The target is a bacterial SRPBCC family protein.

Target sequence: MASIQKELIIEVDAGRVWSVLRDVAHVDRLFAGVLTGARLDGDVRTVTFANGLVVRERIIGIDDARQRVVYSVLDQPFQHHSASMHVLPEEGERCRFIWISDFLPNSLVEMVSPLVEDGARVMKQNLESGRTPPP

Starting binder sequence: GEEEEEDEEEEEEEEEEEDLEEEYEHALKQYRRFVRAARKLMRELREEMKDSNATEEERRNFRQEMRFMFLMMEYMRDKVEKAKEAL

A model of the two together, with the target as the first chain:
């Protein structure tokens, strides 16, 4: 099974980052610039990319004690997908953000990696700027 | 007073230009990586589908995978173009 782990330091307190991350119905705020919309119906979240591409994700769990959320992309090209976003406190009003994606088929790893890099960059920028939309 | 304000404003503009260049370079890097990987996968999937023995489900999955890759390439390309225009 292919696995991508992306870690980064976010210059925002862990509790504040978690408060945004755990609000799964509004993930489009976290990824503003990548996503233009999100809707949660039961445990299935539908996200819309800026170009109109629509992707469905099942929210597997929200763990407030660990500050960890798990979700699964339901649509092609994944035969299997599970991902987690995990926030750990750091010194100086910072946190460590750990994003792990596990999926099949293995051949998707080279294609998914740049998407994760792009998403992580956008998310960090949005969190550190106070989630200001683009001008 | 006013000279200090102009120096601070000039420094902010230079910093914004560097940020815009970094954004463009990042977008371009990820786009090139995605396109390379997507083209390889699309080629492999087409080879698998050249046999007429594929099931209806397999053909639908193939079309959906191709559509996903084309749309995502379009999205990444549009980000690159937008970042370049901002320079």

Every structure and binding effect described here is a computed prediction rather than a measurement.

## Mutant 1

Here is the prediction for Arg33→Val/Lys40→Asn/Phe68→Met: binding is sharply down from the starting design, our first running best. Phe68 lies against target Leu53, Pro77 and Met111, whereas methionine reaches only Leu53, suggesting that this greasy patch suits a broad ring. Val33 gives up a hydrogen bond to target Ser113, and position 40 makes no lasting contact either way.

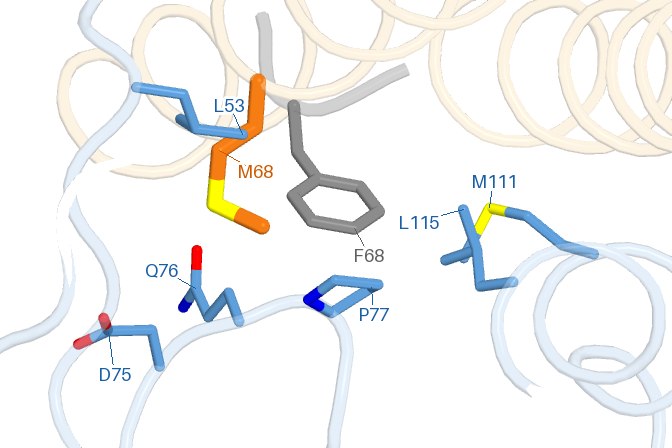
Phe68→Met near target Leu53, Pro77 and Met111, with the old side chain gray, the new one orange and target residues blue. Throughout, dashed lines are the polar contacts of just the one model drawn; the text follows the consensus of the predictions, so the two can differ.

## Mutant 2

Basically, Phe34→Trp/Ala38→Met/Phe68→Met pushes predicted binding far downward. No reliable bound structure emerges, so the new contacts are unknown. Phe34 normally nestles against Met111, Pro114 and Leu115 on a target helix. Extra bulk at 34 and 38 may crowd that helix, and the ring at 68 is missing again.

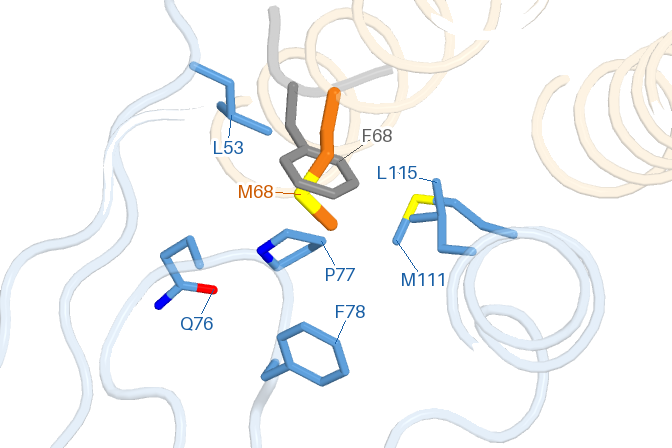
Phe68→Met near target Leu53, Pro77 and Met111.

## Mutant 3

For the Glu22→Trp/Tyr75→Met variant, we'd expect binding to be much weaker than the running best's. Trp22 gains contact with target Arg121. But where Tyr75 rests on target Val34, Ala50 and Asn51, methionine only grazes the surface. A flat ring probably fills this spot better than a flexible chain.

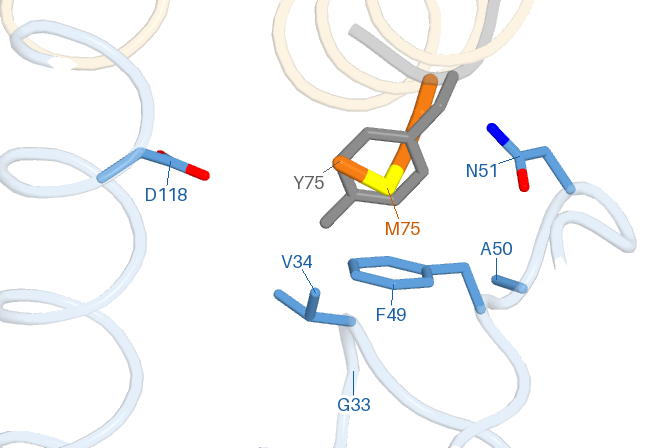
Tyr75→Met near target Val34, Ala50 and Asn51.

## Mutant 4

The computed call for Gln30→Asn/Ala38→Trp/Gln64→Tyr is that binding is down. The shorter Asn30 hydrogen-bonds to the backbone of target Pro114 but loses target Glu117. Neither new ring finds a home: Trp38 has no stable contact, and Tyr64 merely brushes target Gln76, which Gln64 leans on.

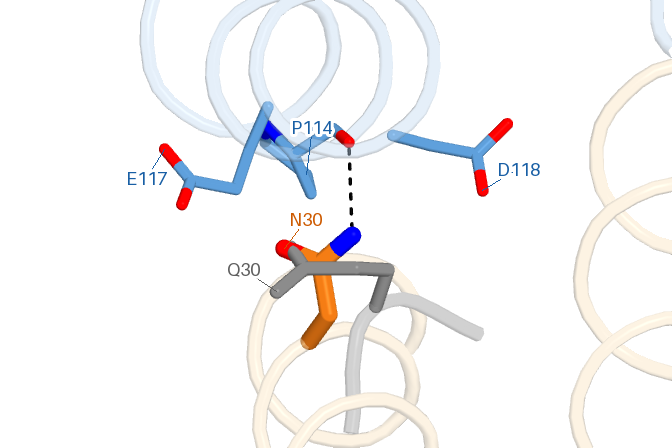
Gln30→Asn near target Pro114 and Glu117.

## Mutant 5

Ala37→Asp/Leu41→Arg/Asn61→Ser drives predicted binding steeply downward. The complex cannot be modelled with confidence. Ala37 and Leu41 both cover target Met111, so charges here would plausibly be costly to bury, and Asp37 might also repel target Glu110. Asn61, which hydrogen-bonds to target Gln76, is replaced too.

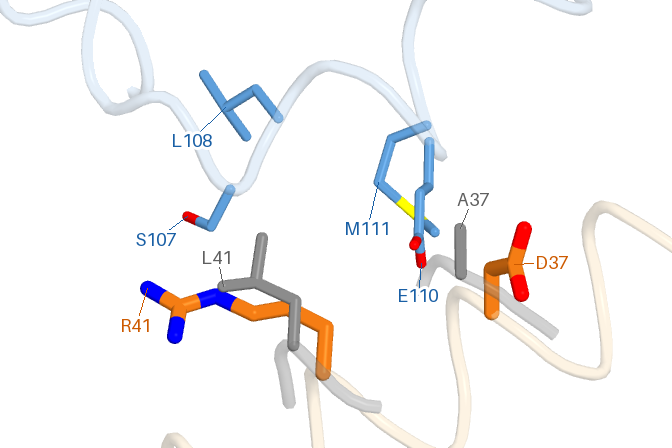
Ala37→Asp/Leu41→Arg near target Glu110 and Met111.

## Mutant 6

With Lys40→Leu/Met72→Ala, we'd expect weaker binding than the running best's. Position 40 stays off the interface. Met72 reaches target Phe49 and Leu115, while alanine just skims target Leu53, probably leaving a hollow in the hydrophobic core of the interface.

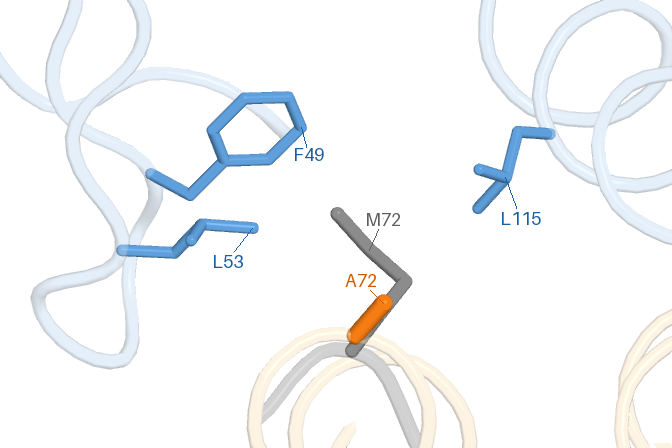
Met72→Ala near target Phe49, Leu53 and Leu115.

## Mutant 7

Here is the prediction for Leu41→Phe/Leu71→Met: binding is up. Phe41 trades leucine's contact with target Met111 for target Pro77 and Leu108. Met71 keeps the backbone hydrogen bond to target Asn51 and adds packing against target Leu53, while binder Glu74 gains its own bond to Asn51. Wider nonpolar coverage may explain the gain, though neither mutation is tested alone. Both carry forward in the new running best.

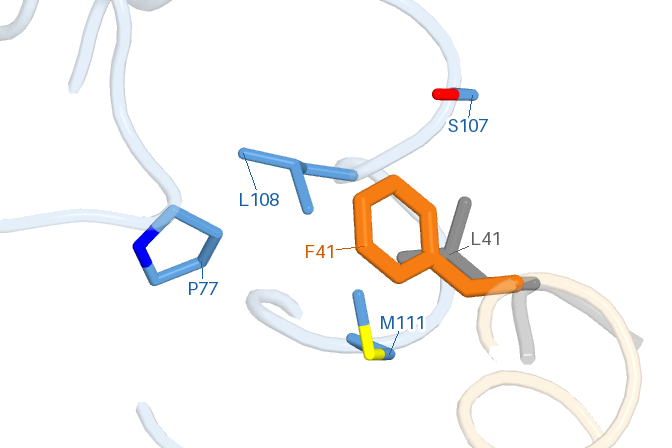
Leu41→Phe near target Pro77, Leu108 and Met111.

## Mutant 8

Basically, Gln30→Asp/Lys79→Leu sends modelled binding far downward. Leucine cannot replace the salt bridge from Lys79 to target Asp118, and Asp30 puts a negative charge near that same aspartate. The target's acid thus loses a partner and gains a repelling neighbor.

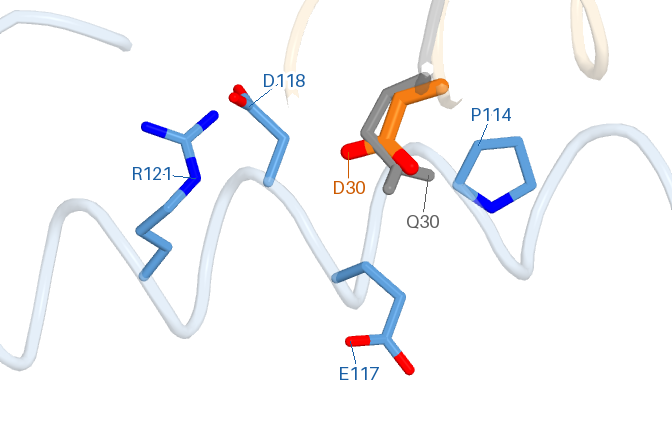
Gln30→Asp near target Pro114, Glu117 and Asp118.

## Mutant 9

For Gln30→Asp/Glu65→Ser, we'd expect binding on par with the running best's, which stays in place. Asp30 again sits near target Asp118, but now forms a possibly compensating salt bridge with target Arg121. Ser65 keeps target Pro77 and lets go of target Gln76. Since Asp30 is tolerated here, losing Lys79 looks like the larger problem in mutant 8.

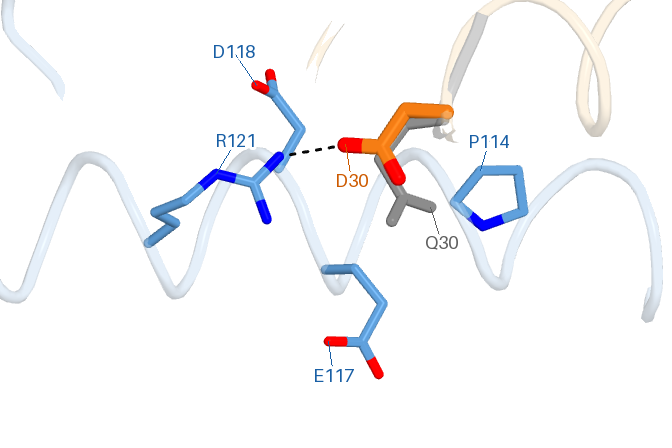
Gln30→Asp near target Asp118 and Arg121.

## Mutant 10

The call for Glu23→Gln/Met69→Phe/Met71→Thr is that predicted binding is sharply down. Neutral Gln23 loses both the salt bridge to target Arg121 and the hydrogen bond to target Gln125, a likely cost. Phe69 adds target Leu108, but binder Phe41 slips off target Pro77. Thr71 retains methionine's contacts, although binder Glu74 loses its bond to target Asn51.

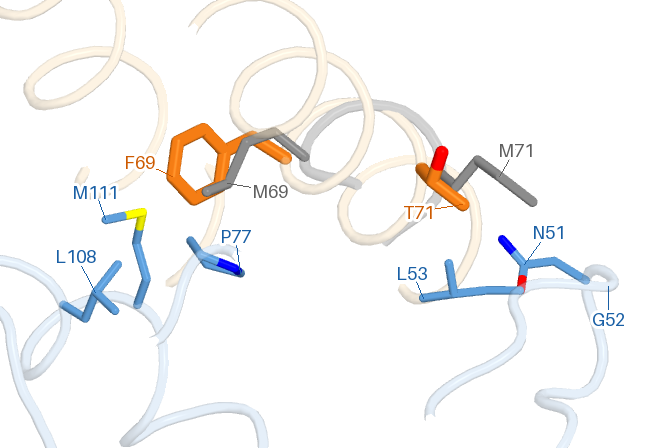
Met69→Phe/Met71→Thr near target Asn51, Leu53, Pro77 and Leu108.

## Mutant 11

His26→Leu/Val35→Ser/Phe41→Met pushes computed binding downward. Leu26 keeps target Arg121 but loses target Glu117, and Met41 exchanges target Pro77 for Met111. Position 35 lies outside the interface. Binder Gln30, Arg33 and Ala37 also shed contacts with the target helix, hinting at a looser fit along the binder's first helix.

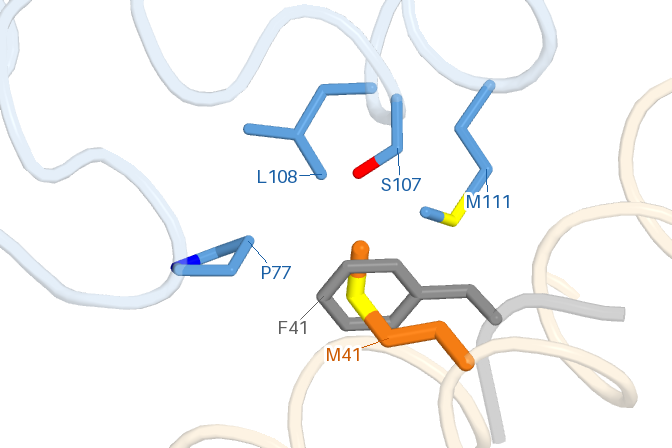
Phe41→Met near target Pro77, Leu108 and Met111.

## Mutant 12

For the Gln64→Ala/Phe68→Trp/Tyr75→His variant, we'd expect stronger binding than the running best's. Trp68 keeps target Pro77 and reaches target Leu115 in place of Leu53. His75 rests on target Val34 and Phe49, giving up tyrosine's hydrogen bond to target Asp118. Position 64 only brushes target Gln76, before and after. The new rings may fit this nonpolar surface better, but the credit cannot be divided. All three mutations join the running best.

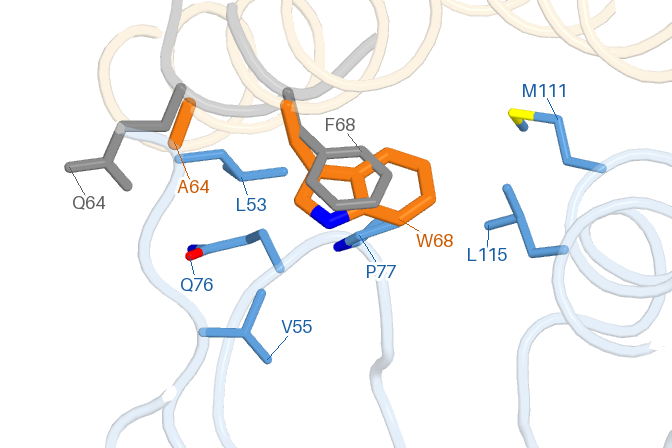
Phe68→Trp/Gln64→Ala near target Leu53, Gln76, Pro77 and Leu115.

## Mutant 13

Here is the prediction for Arg33→Thr/Met49→Leu/Glu65→Ser: binding is flat, so the running best stands. Thr33 still touches target Pro114 without the hydrogen bond to target Ser113, which suggests that this bond was not mutant 1's main loss. Ser65 takes over from binder Asn61 in bonding to target Gln76. Binder position 49 makes no lasting contact.

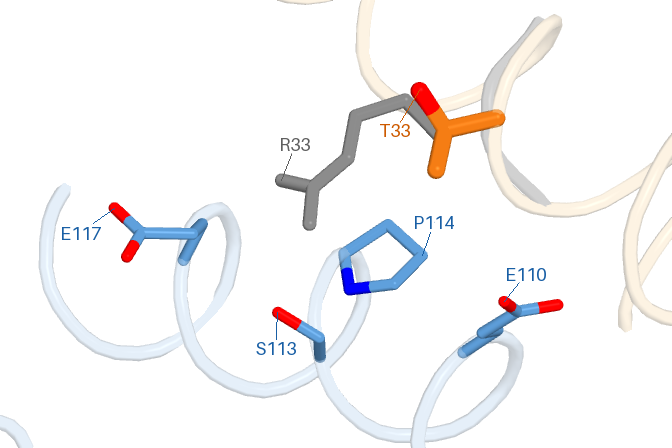
Arg33→Thr near target Ser113 and Pro114.

## Mutant 14

Basically, Glu22→Gln/Glu23→Leu/Met69→Gln pushes predicted binding far downward. Leu23 touches target Arg121 and Gln125 but can form neither of glutamate's polar bonds, echoing mutant 10. Gln69 keeps methionine's contact with target Met111, though an amide probably suits that greasy partner less. Position 22 remains marginal.

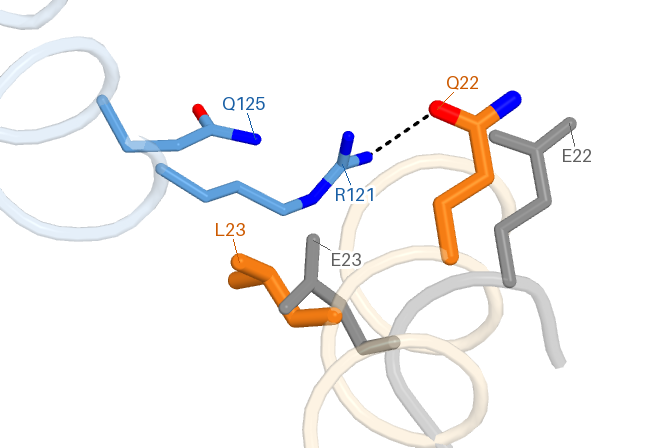
Glu23→Leu/Glu22→Gln near target Arg121 and Gln125.

## Mutant 15

With His26→Asp/Ala27→His, we'd expect binding to be weaker than the running best's. Asp26 forms a salt bridge with target Arg121, and His27 hydrogen-bonds to target Asp118. However, Asp26 also sits close to that acid, and binder Glu23 loses its own bridge to Arg121. The new pairing seems to displace an existing one while adding repulsion.

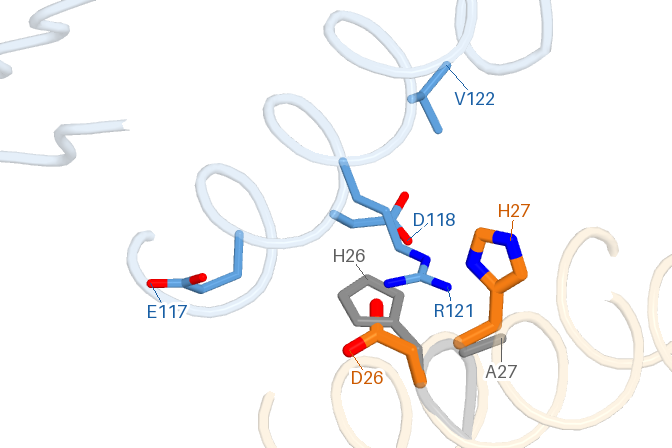
His26→Asp/Ala27→His near target Asp118 and Arg121.

## Mutant 16

The computed call for His26→Leu/Met72→Ala/His75→Tyr is that binding is down. Tyr75 touches more of the target than histidine does and regains its hydrogen bond to target Asp118. Yet Leu26 scarcely reaches target Arg121, and Ala72 abandons target Phe49 and Leu115. As in mutant 6, a gap at 72 is a plausible cause.

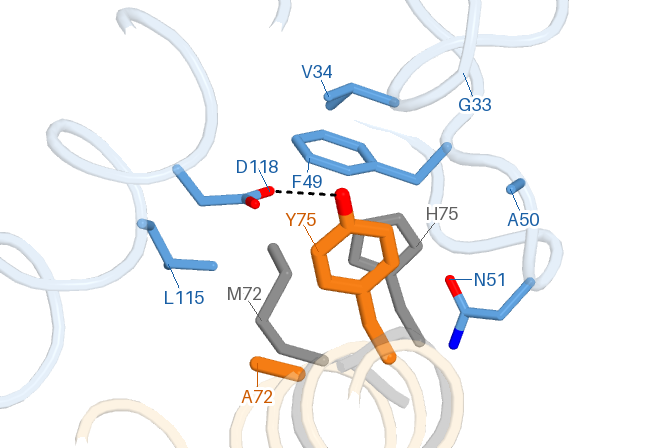
His75→Tyr/Met72→Ala near target Val34, Phe49, Leu115 and Asp118.

## Mutant 17

Gln30→Asp/Lys79→Arg leaves predicted binding about where it was, and the running best is kept. Arg79 preserves the salt bridge to target Asp118, while Asp30 again lies near that acid and pairs with target Arg121. The contrast with leucine in mutant 8 suggests that positive charge is what counts at 79.

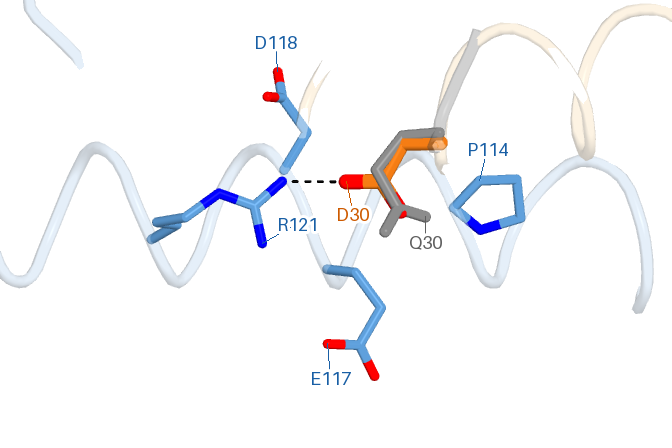
Gln30→Asp near target Asp118 and Arg121.

## Mutant 18

For the Trp68→Leu/His75→Lys variant, we'd expect binding to be far weaker than the running best's. No trustworthy complex is obtained. The mutations remove the ring against target Pro77 and Leu115 and the ring against target Val34 and Phe49. Leucine may be too small for its site, and lysine too polar for its own.

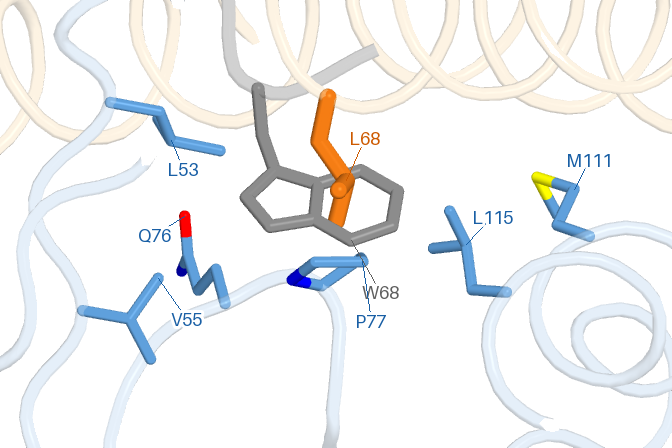
Trp68→Leu near target Pro77 and Leu115.

## The final design

The best design overall is mutant 12, carrying Leu41→Phe/Gln64→Ala/Phe68→Trp/Leu71→Met/Tyr75→His. Its interface is modelled with confidence, and it is predicted to bind more strongly than the start.

Final binder sequence: GEEEEEDEEEEEEEEEEEDLEEEYEHALKQYRRFVRAARKFMRELREEMKDSNATEEERRNFRAEMRWMFMMMEHMRDKVEKAKEAL

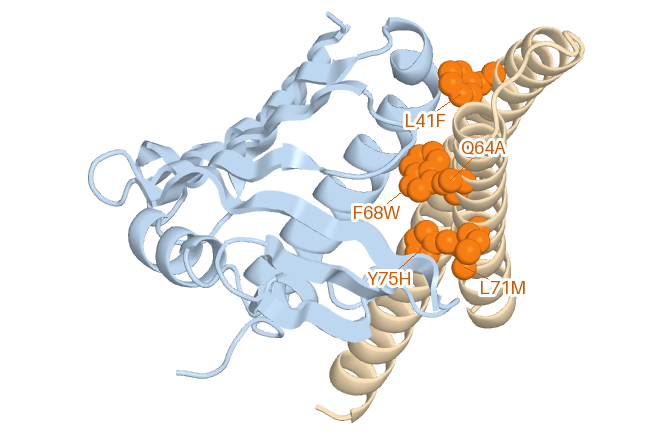
The final complex, with the target pale blue, the binder pale orange and side chains that differ from the start as orange spheres.

## What this target wants

The predictions favor a well-filled hydrophobic center spanning both binder helices. On the first, Phe34, a small Ala37 and Phe41 cover the target helix around Leu108, Met111 and Pro114. On the second, Trp68, Met71, Met72 and His75 cover target Val34, Phe49, Leu53, Pro77 and Leu115. Rings are preferred at 68 and 75, and a long nonpolar side chain at 72.

At the rim, they favor two charge pairs: binder Glu23 with target Arg121, and lysine or arginine at binder position 79 with target Asp118. His26 also appears worth keeping, while binder positions 30, 33 and 65 tolerate some substitutions.

Because the mutations always come in groups, each preference is an inference. Still, the predictions argue against removing the rings at 68 and 75, shrinking Met72, neutralizing either charge pair, adding bulk at 38 or placing charges against target Met111.